# Shaping a nanobody against a bacterial Mop domain-containing protein

The target is a bacterial Mop domain-containing protein, possibly just one domain of it. The site is built mainly from strands, with helices and a loop alongside, and mixes hydrophobic side chains with charged ones.

Target sequence: MENKFNINGNFWVNKDEKGFIGKGRVELLKNIQIYGSISKAAKQMKMSYKAAWDSVDIMNKLSQEPLVTKVTGGVGGGGTVITTYAKEIISAYDELMNLHETYLKNMSNLFDNLVINLKNEKPVFSKLEGKITSILSKNETCEIEITLASEQKLITIVSTEFLEKRELTLNKSVKLLIETSSIVITKGINSNSARNSLKGIVEKINDDGINTFLSIRCGEKDLIDAKITNSSYKNLGIKINDNIFAQFKAYNINII

Starting nanobody: DVQLVESGGGLVQPGGSLRLSCAASESISSIPAWAWYRQGPGEQRELVAVIFAGGKIVYADSVKGRFTISRDNAKNMVYLLMSNLRPEDTAVYYCNRLDGGPWGQGTQVTVSS

The predicted pose of the binder on its target:
Amino acid sequence: MENKFNINGNFWVNKDEKGFIGKGRVELLKNIQIYGSISKAAKQMKMSYKAAWDSVDIMNKLSQEPLVTKVTGGVGGGGTVITTYAKEIISAYDELMNLHETYLKNMSNLFDNLVINLKNEKPVFSKLEGKITSILSKNETCEIEITLASEQKLITIVSTEFLEKRELTLNKSVKLLIETSSIVITKGINSNSARNSLKGIVEKINDDGINTFLSIRCGEKDLIDAKITNSSYKNLGIKINDNIFAQFKAYNINII
Amino acid sequence: DVQLVESGGGLVQPGGSLRLSCAASESISSIPAWAWYRQGPGEQRELVAVIFAGGKIVYADSVKGRFTISRDNAKNMVYLLMSNLRPEDTAVYYCNRLDGGPWGQGTQVTVSS
């Protein structure tokens, strides 16, 4: 996927406020195990012998037990080996690295979702989150009340089938999408058929000449986006920090 | 868990048409909303069309009147019929759940004279 955002990161283990092991030093230990020589391991990693030796020396000094030792030879001669303790350290680091990579993958998915919402100056949907606080079932339809973090309440209509398949129950947290073009902006309370009216403060305005996109702060965690015509925007005299109402019908909420 | 395979892209002249397909490994009827997205060269991925489980359909302004999203629950497929294509529609097209998840490889659509 071209242009996909991926979160990347690195970690290392300190001991006594000093770097003990990280990706590079673990790789060095693995290469010493393979080649039996610090010199050969350094060459494989394209690092200087001095840098490799210094890293081994530092690790050995910080470690409870030596990580790298010399083996004095019998018939086969001597060499450099990693210890059993070093193998345990490598295994622990590799396990932590696997957990870390899984975490970064999950964070990358979250970032993609946030970017769709945060950097989209012309959103198709307004997104809200709330808890189901009432369900009224009648025939094949259900009226659901959802309470936002701000304690403001929304009403939506779903089929009984949808309610059951999605296992929607009291106190369940749900995400809501409302098409931005379906939201009516008013400066005062009026009588109309919209069951939903969110009070908020205009936080952001994006005027593209034909349409105006408003971001309205309805609570610390509650931001609603509306698309209105530029003529309506001008006629209403909307400005940043204005108190306004975002109104929409019960049928305009989509639970996801 | 859900595997997504997009197909049907290609090279087409302006004014032409293409039908994109999305095969899902799980039942599409159990997901609240399916969507098509696109990502042009050097651009962010943008929402193109959404079809909700209840049948409601929503389009981005840039494609409204030219693109049609549909689904076939029996075949477990989501489609995007693109008509009157323009150079600006050139992008890699992806299908996904509206609430996100792992992305497929996408299918390249190129509109050039």

Residues are numbered sequentially along each chain, not by an antibody scheme. All structures and effects on binding here come from prediction, not laboratory tests. Each round edits the parent, the best design so far.

## CDR3 and CDR2

Round 1 is Leu98Val, in the binder's CDR3, where leucine rests against the target's Leu177. Should we expect binding to hold steady or change?

Result: it is predicted to change for the better, and Val98 is carried forward. Valine keeps the Leu177 contact while the pose shifts. The shorter hydrophobic side chain may let the binder settle more comfortably.

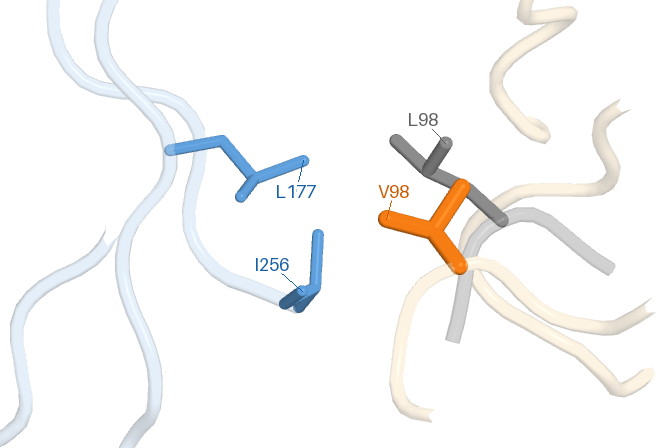
Leu98Val beside target Leu177 and Ile256, with the old side chain gray, the new one orange and target residues blue. Each close-up shows one of several predicted models, with close polar atoms joined by dashes; only those that persist from model to model count as bonds in the text.

Round 2 is Gly54Thr, in the binder's CDR2, where glycine has no consistent contact with the target. Is the variant at least as good as the parent?

Result: yes, it surpasses the parent in predicted binding, and Thr54 stays. Threonine meets the target's Phe162, plausibly giving that ring a small surface to lean on.

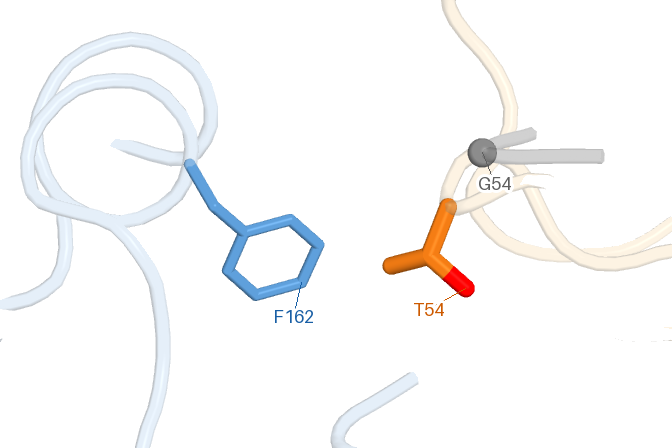
Gly54Thr with target Phe162.

Round 3, Lys56Ser, replaces a CDR2 lysine that forms a salt bridge with the target's Glu179. Tighter or looser binding?

Result: much looser, by prediction, so Lys56 remains. Serine only grazes the target's Asn254, and the pose moves. Short and uncharged, it cannot replace the salt bridge, which probably helped position the loop.

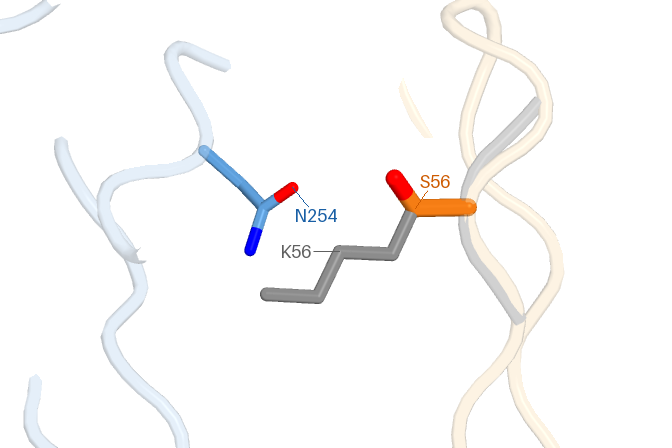
Lys56Ser with target Asn254, the old binder overlaid on the new pose.

Round 4 pairs Val50Trp with Asp99Ile. The binder's Val50, in CDR2, lies against the target's Phe125, while Asp99, in CDR3, just brushes the target's Ile256. Will the pair leave binding intact?

Result: no, predicted binding becomes far worse, and both edits are dropped. The variant finds no reliable placement on the target. Tryptophan may crowd Phe125, or losing the aspartate's charge may matter, but we cannot separate the two.

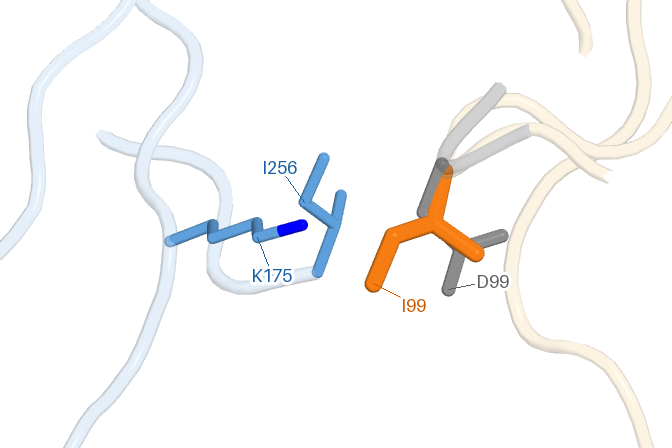
Asp99Ile with target Lys175 and Ile256, the variant overlaid on the parent's pose.

## CDR1 and the surface around target Ile256

Round 5, Ala33Gly, removes a CDR1 methyl group that lightly touches the target's Ile256. Does the variant measure up to the parent?

Result: yes, it roughly matches it in predicted binding, and the parent stays. Glycine makes no lasting contact, suggesting that the methyl contributes little.

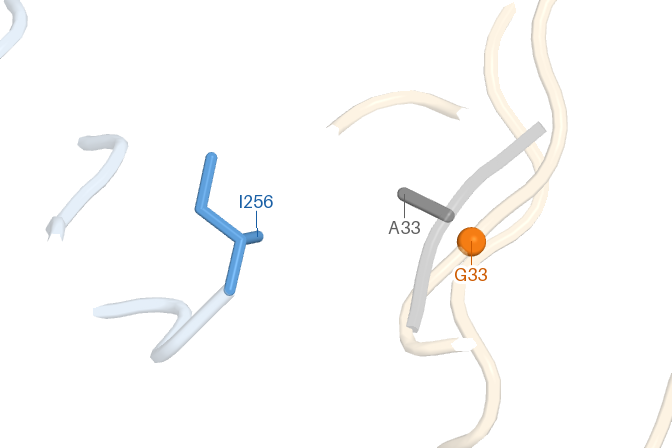
Ala33Gly with target Ile256.

Round 6 combines Ala33Phe with Asp99Ile, at two binder positions that each skim the target's Ile256. Does the grip tighten or loosen?

Result: it is predicted to loosen greatly, and neither edit is kept. No dependable pose emerges. Two larger hydrophobic groups might crowd this spot, though either edit alone could be responsible.

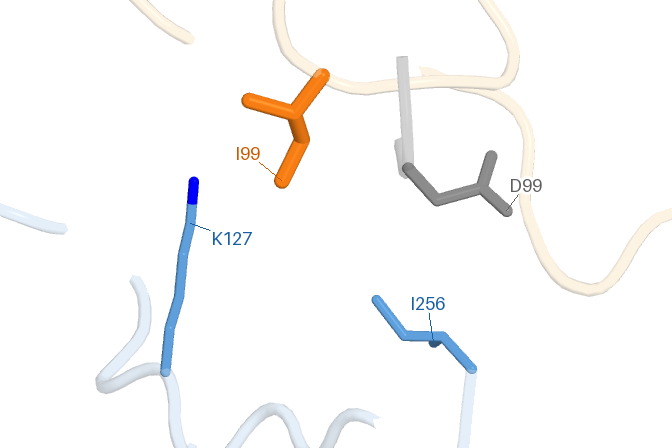
Asp99Ile with target Lys127 and Ile256, the variant overlaid on the parent's pose.

Round 7 is Ile31Ser, at a CDR1 isoleucine with no regular contact on the target. Should we expect binding to change?

Result: predicted binding is essentially intact, and the parent stands. Serine makes no regular contact either, which may be why a small polar group serves as well as a hydrophobic one.

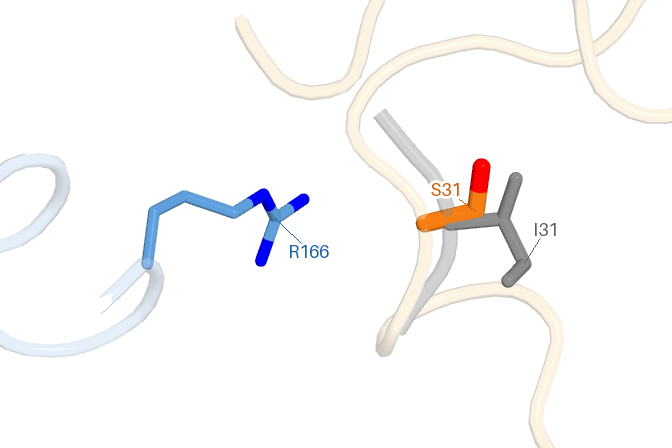
Ile31Ser with target Arg166.

Round 8, Ala33Leu, lengthens the binder side chain that brushes the target's Ile256. Does it clear the bar set by the parent?

Result: no, predicted binding falls far short, so alanine stays. The model cannot place this variant with confidence. Leucine suits a hydrophobic neighbour chemically, but there may be too little room.

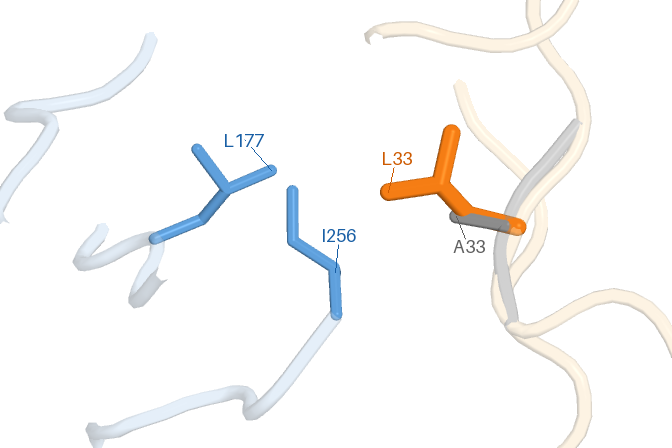
Ala33Leu with target Leu177 and Ile256, the variant overlaid on the parent's pose.

Round 9 is Pro32Ile. This CDR1 proline nestles against the target's Arg166 and Ile256. Tighter or looser?

Result: far looser in the prediction, and Pro32 is retained. The variant has no trustworthy pose. Proline's ring both restricts the backbone and offers a compact contact surface, and isoleucine probably cannot reproduce that combination.

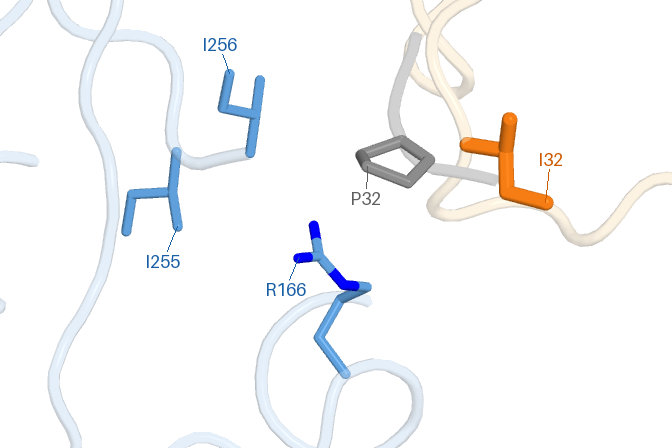
Pro32Ile with target Arg166, Ile255 and Ile256, the variant overlaid on the parent's pose.

Round 10 is Ala33Ile, again at the binder alanine that skims the target's Ile256. Will binding hold or change?

Result: it is predicted to change sharply for the worse, and the edit is discarded. The placement is uncertain, as with leucine. Branching closer to the backbone seems not to relieve the likely crowding.

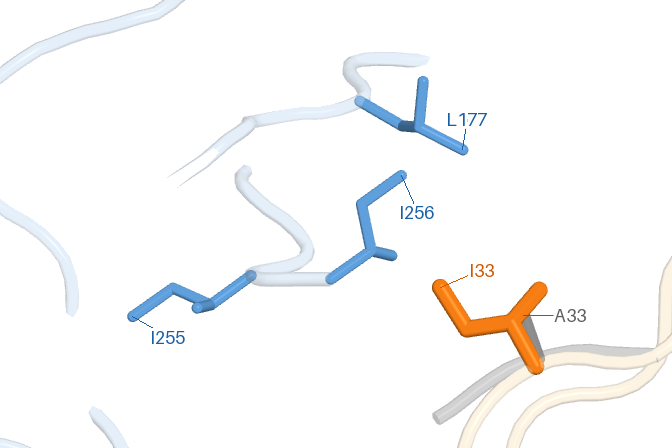
Ala33Ile with target Leu177, Ile255 and Ile256, the variant overlaid on the parent's pose.

## Contacts across CDR1 and CDR2

Round 11 joins Ser29Asp to Thr54Leu. The binder's Ser29 has a backbone hydrogen bond to the target's Lys165, and Thr54 leans on the target's Phe162. Can the pair equal the parent?

Result: no, predicted binding is far weaker, and the parent stays. Asp29 holds no steady contact, although a negative charge near lysine looks attractive, and Leu54 scarcely reaches Phe162. Either loss could account for the decline.

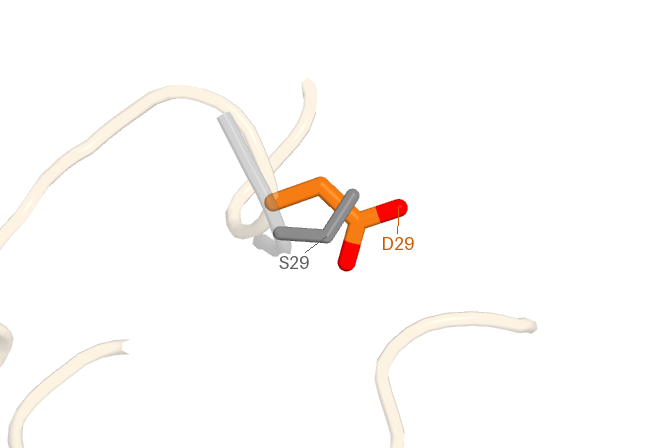
Ser29Asp, with no target residue close enough to be drawn.

Round 12 is Phe52Thr. The binder's CDR2 ring spans the target's Phe125, Leu177 and Asn254. Stronger binding, or weaker?

Result: much weaker, as modelled, so Phe52 stays. No convincing pose is found. Threonine is probably too small and polar to cover the patch that the ring buries.

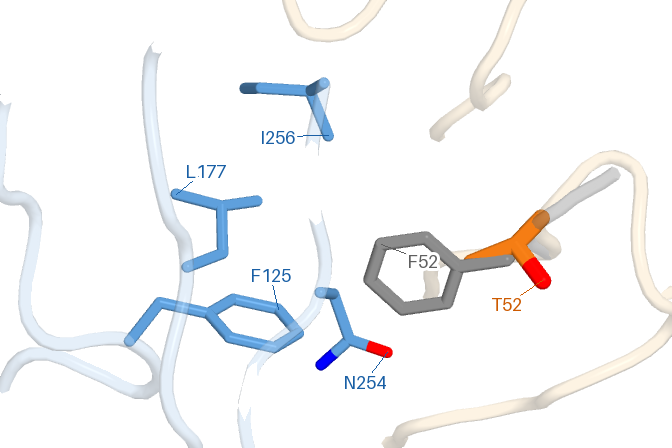
Phe52Thr with target Phe125, Leu177, Asn254 and Ile256, the variant overlaid on the parent's pose.

Round 13, Ala33Tyr, puts an aromatic ring where the binder's alanine grazes the target's Ile256. Should we expect a difference?

Result: yes, predicted binding is far worse, and the edit is dropped. Tyrosine does press against Ile256, so gaining a contact is not enough. As with the other large residues here, fitting it in may disturb the surrounding interface.

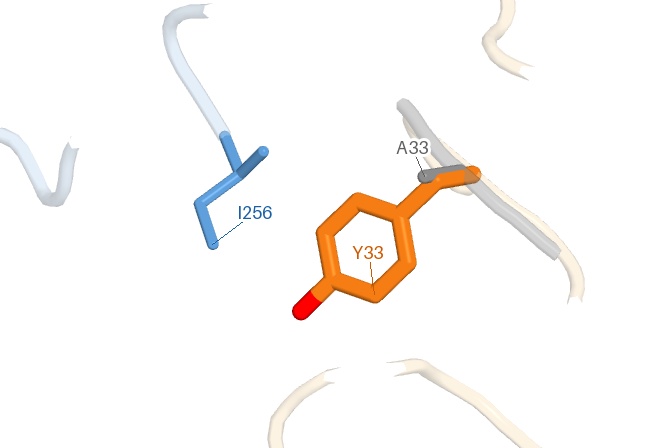
Ala33Tyr with target Ile256.

Round 14 combines Ile31Ser and Ala33Gly in CDR1. The binder's Ile31 has no steady target contact, and Ala33 only brushes the target's Ile256. Is this variant at least the parent's equal?

Result: yes, it surpasses the parent in predicted binding, and both edits are kept, although each alone made little difference. Neither new residue touches the target consistently, so contacts do not explain the gain. Smaller neighbours may let Pro32 sit better.

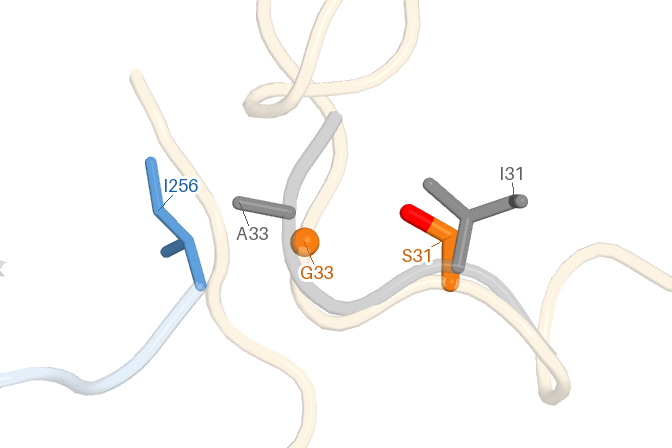
Ala33Gly and Ile31Ser with target Ile256.

## The whole interface

The best design overall carries Ile31Ser, Ala33Gly, Gly54Thr and Leu98Val. It is predicted to bind far better than the starting nanobody, with moderate confidence in the modelled interface.

Final sequence: DVQLVESGGGLVQPGGSLRLSCAASESISSSPGWAWYRQGPGEQRELVAVIFATGKIVYADSVKGRFTISRDNAKNMVYLLMSNLRPEDTAVYYCNRVDGGPWGQGTQVTVSS

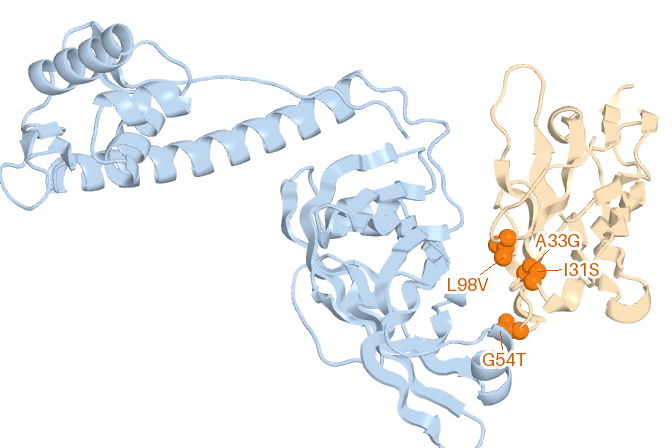
The final complex, target pale blue and binder pale orange, with side chains that differ from the start as orange spheres.

The predictions favor a binder that covers the target's hydrophobic patch. The aromatic Phe52 spans the target's Phe125, Leu177 and Asn254, and the binder's hydrophobic Leu47, Val50 and Val58 also gather around Phe125. The binder's Pro32 meets the target's Arg166 and Ile256, and the compact Val98 now rests on Ile256 too. The binder's Asp61, never varied, forms a salt bridge with the target's Lys227.

They also favor lysine over serine at binder position 56 and threonine over glycine at 54, although neither is among the final model's main contacts. Small residues at 31 and 33 work best together. Avoid bulk at 33, shrinking the ring at 52 or trading Pro32 for isoleucine, and treat Asp99Ile with caution, since it was tried only alongside other edits, in variants that fared badly.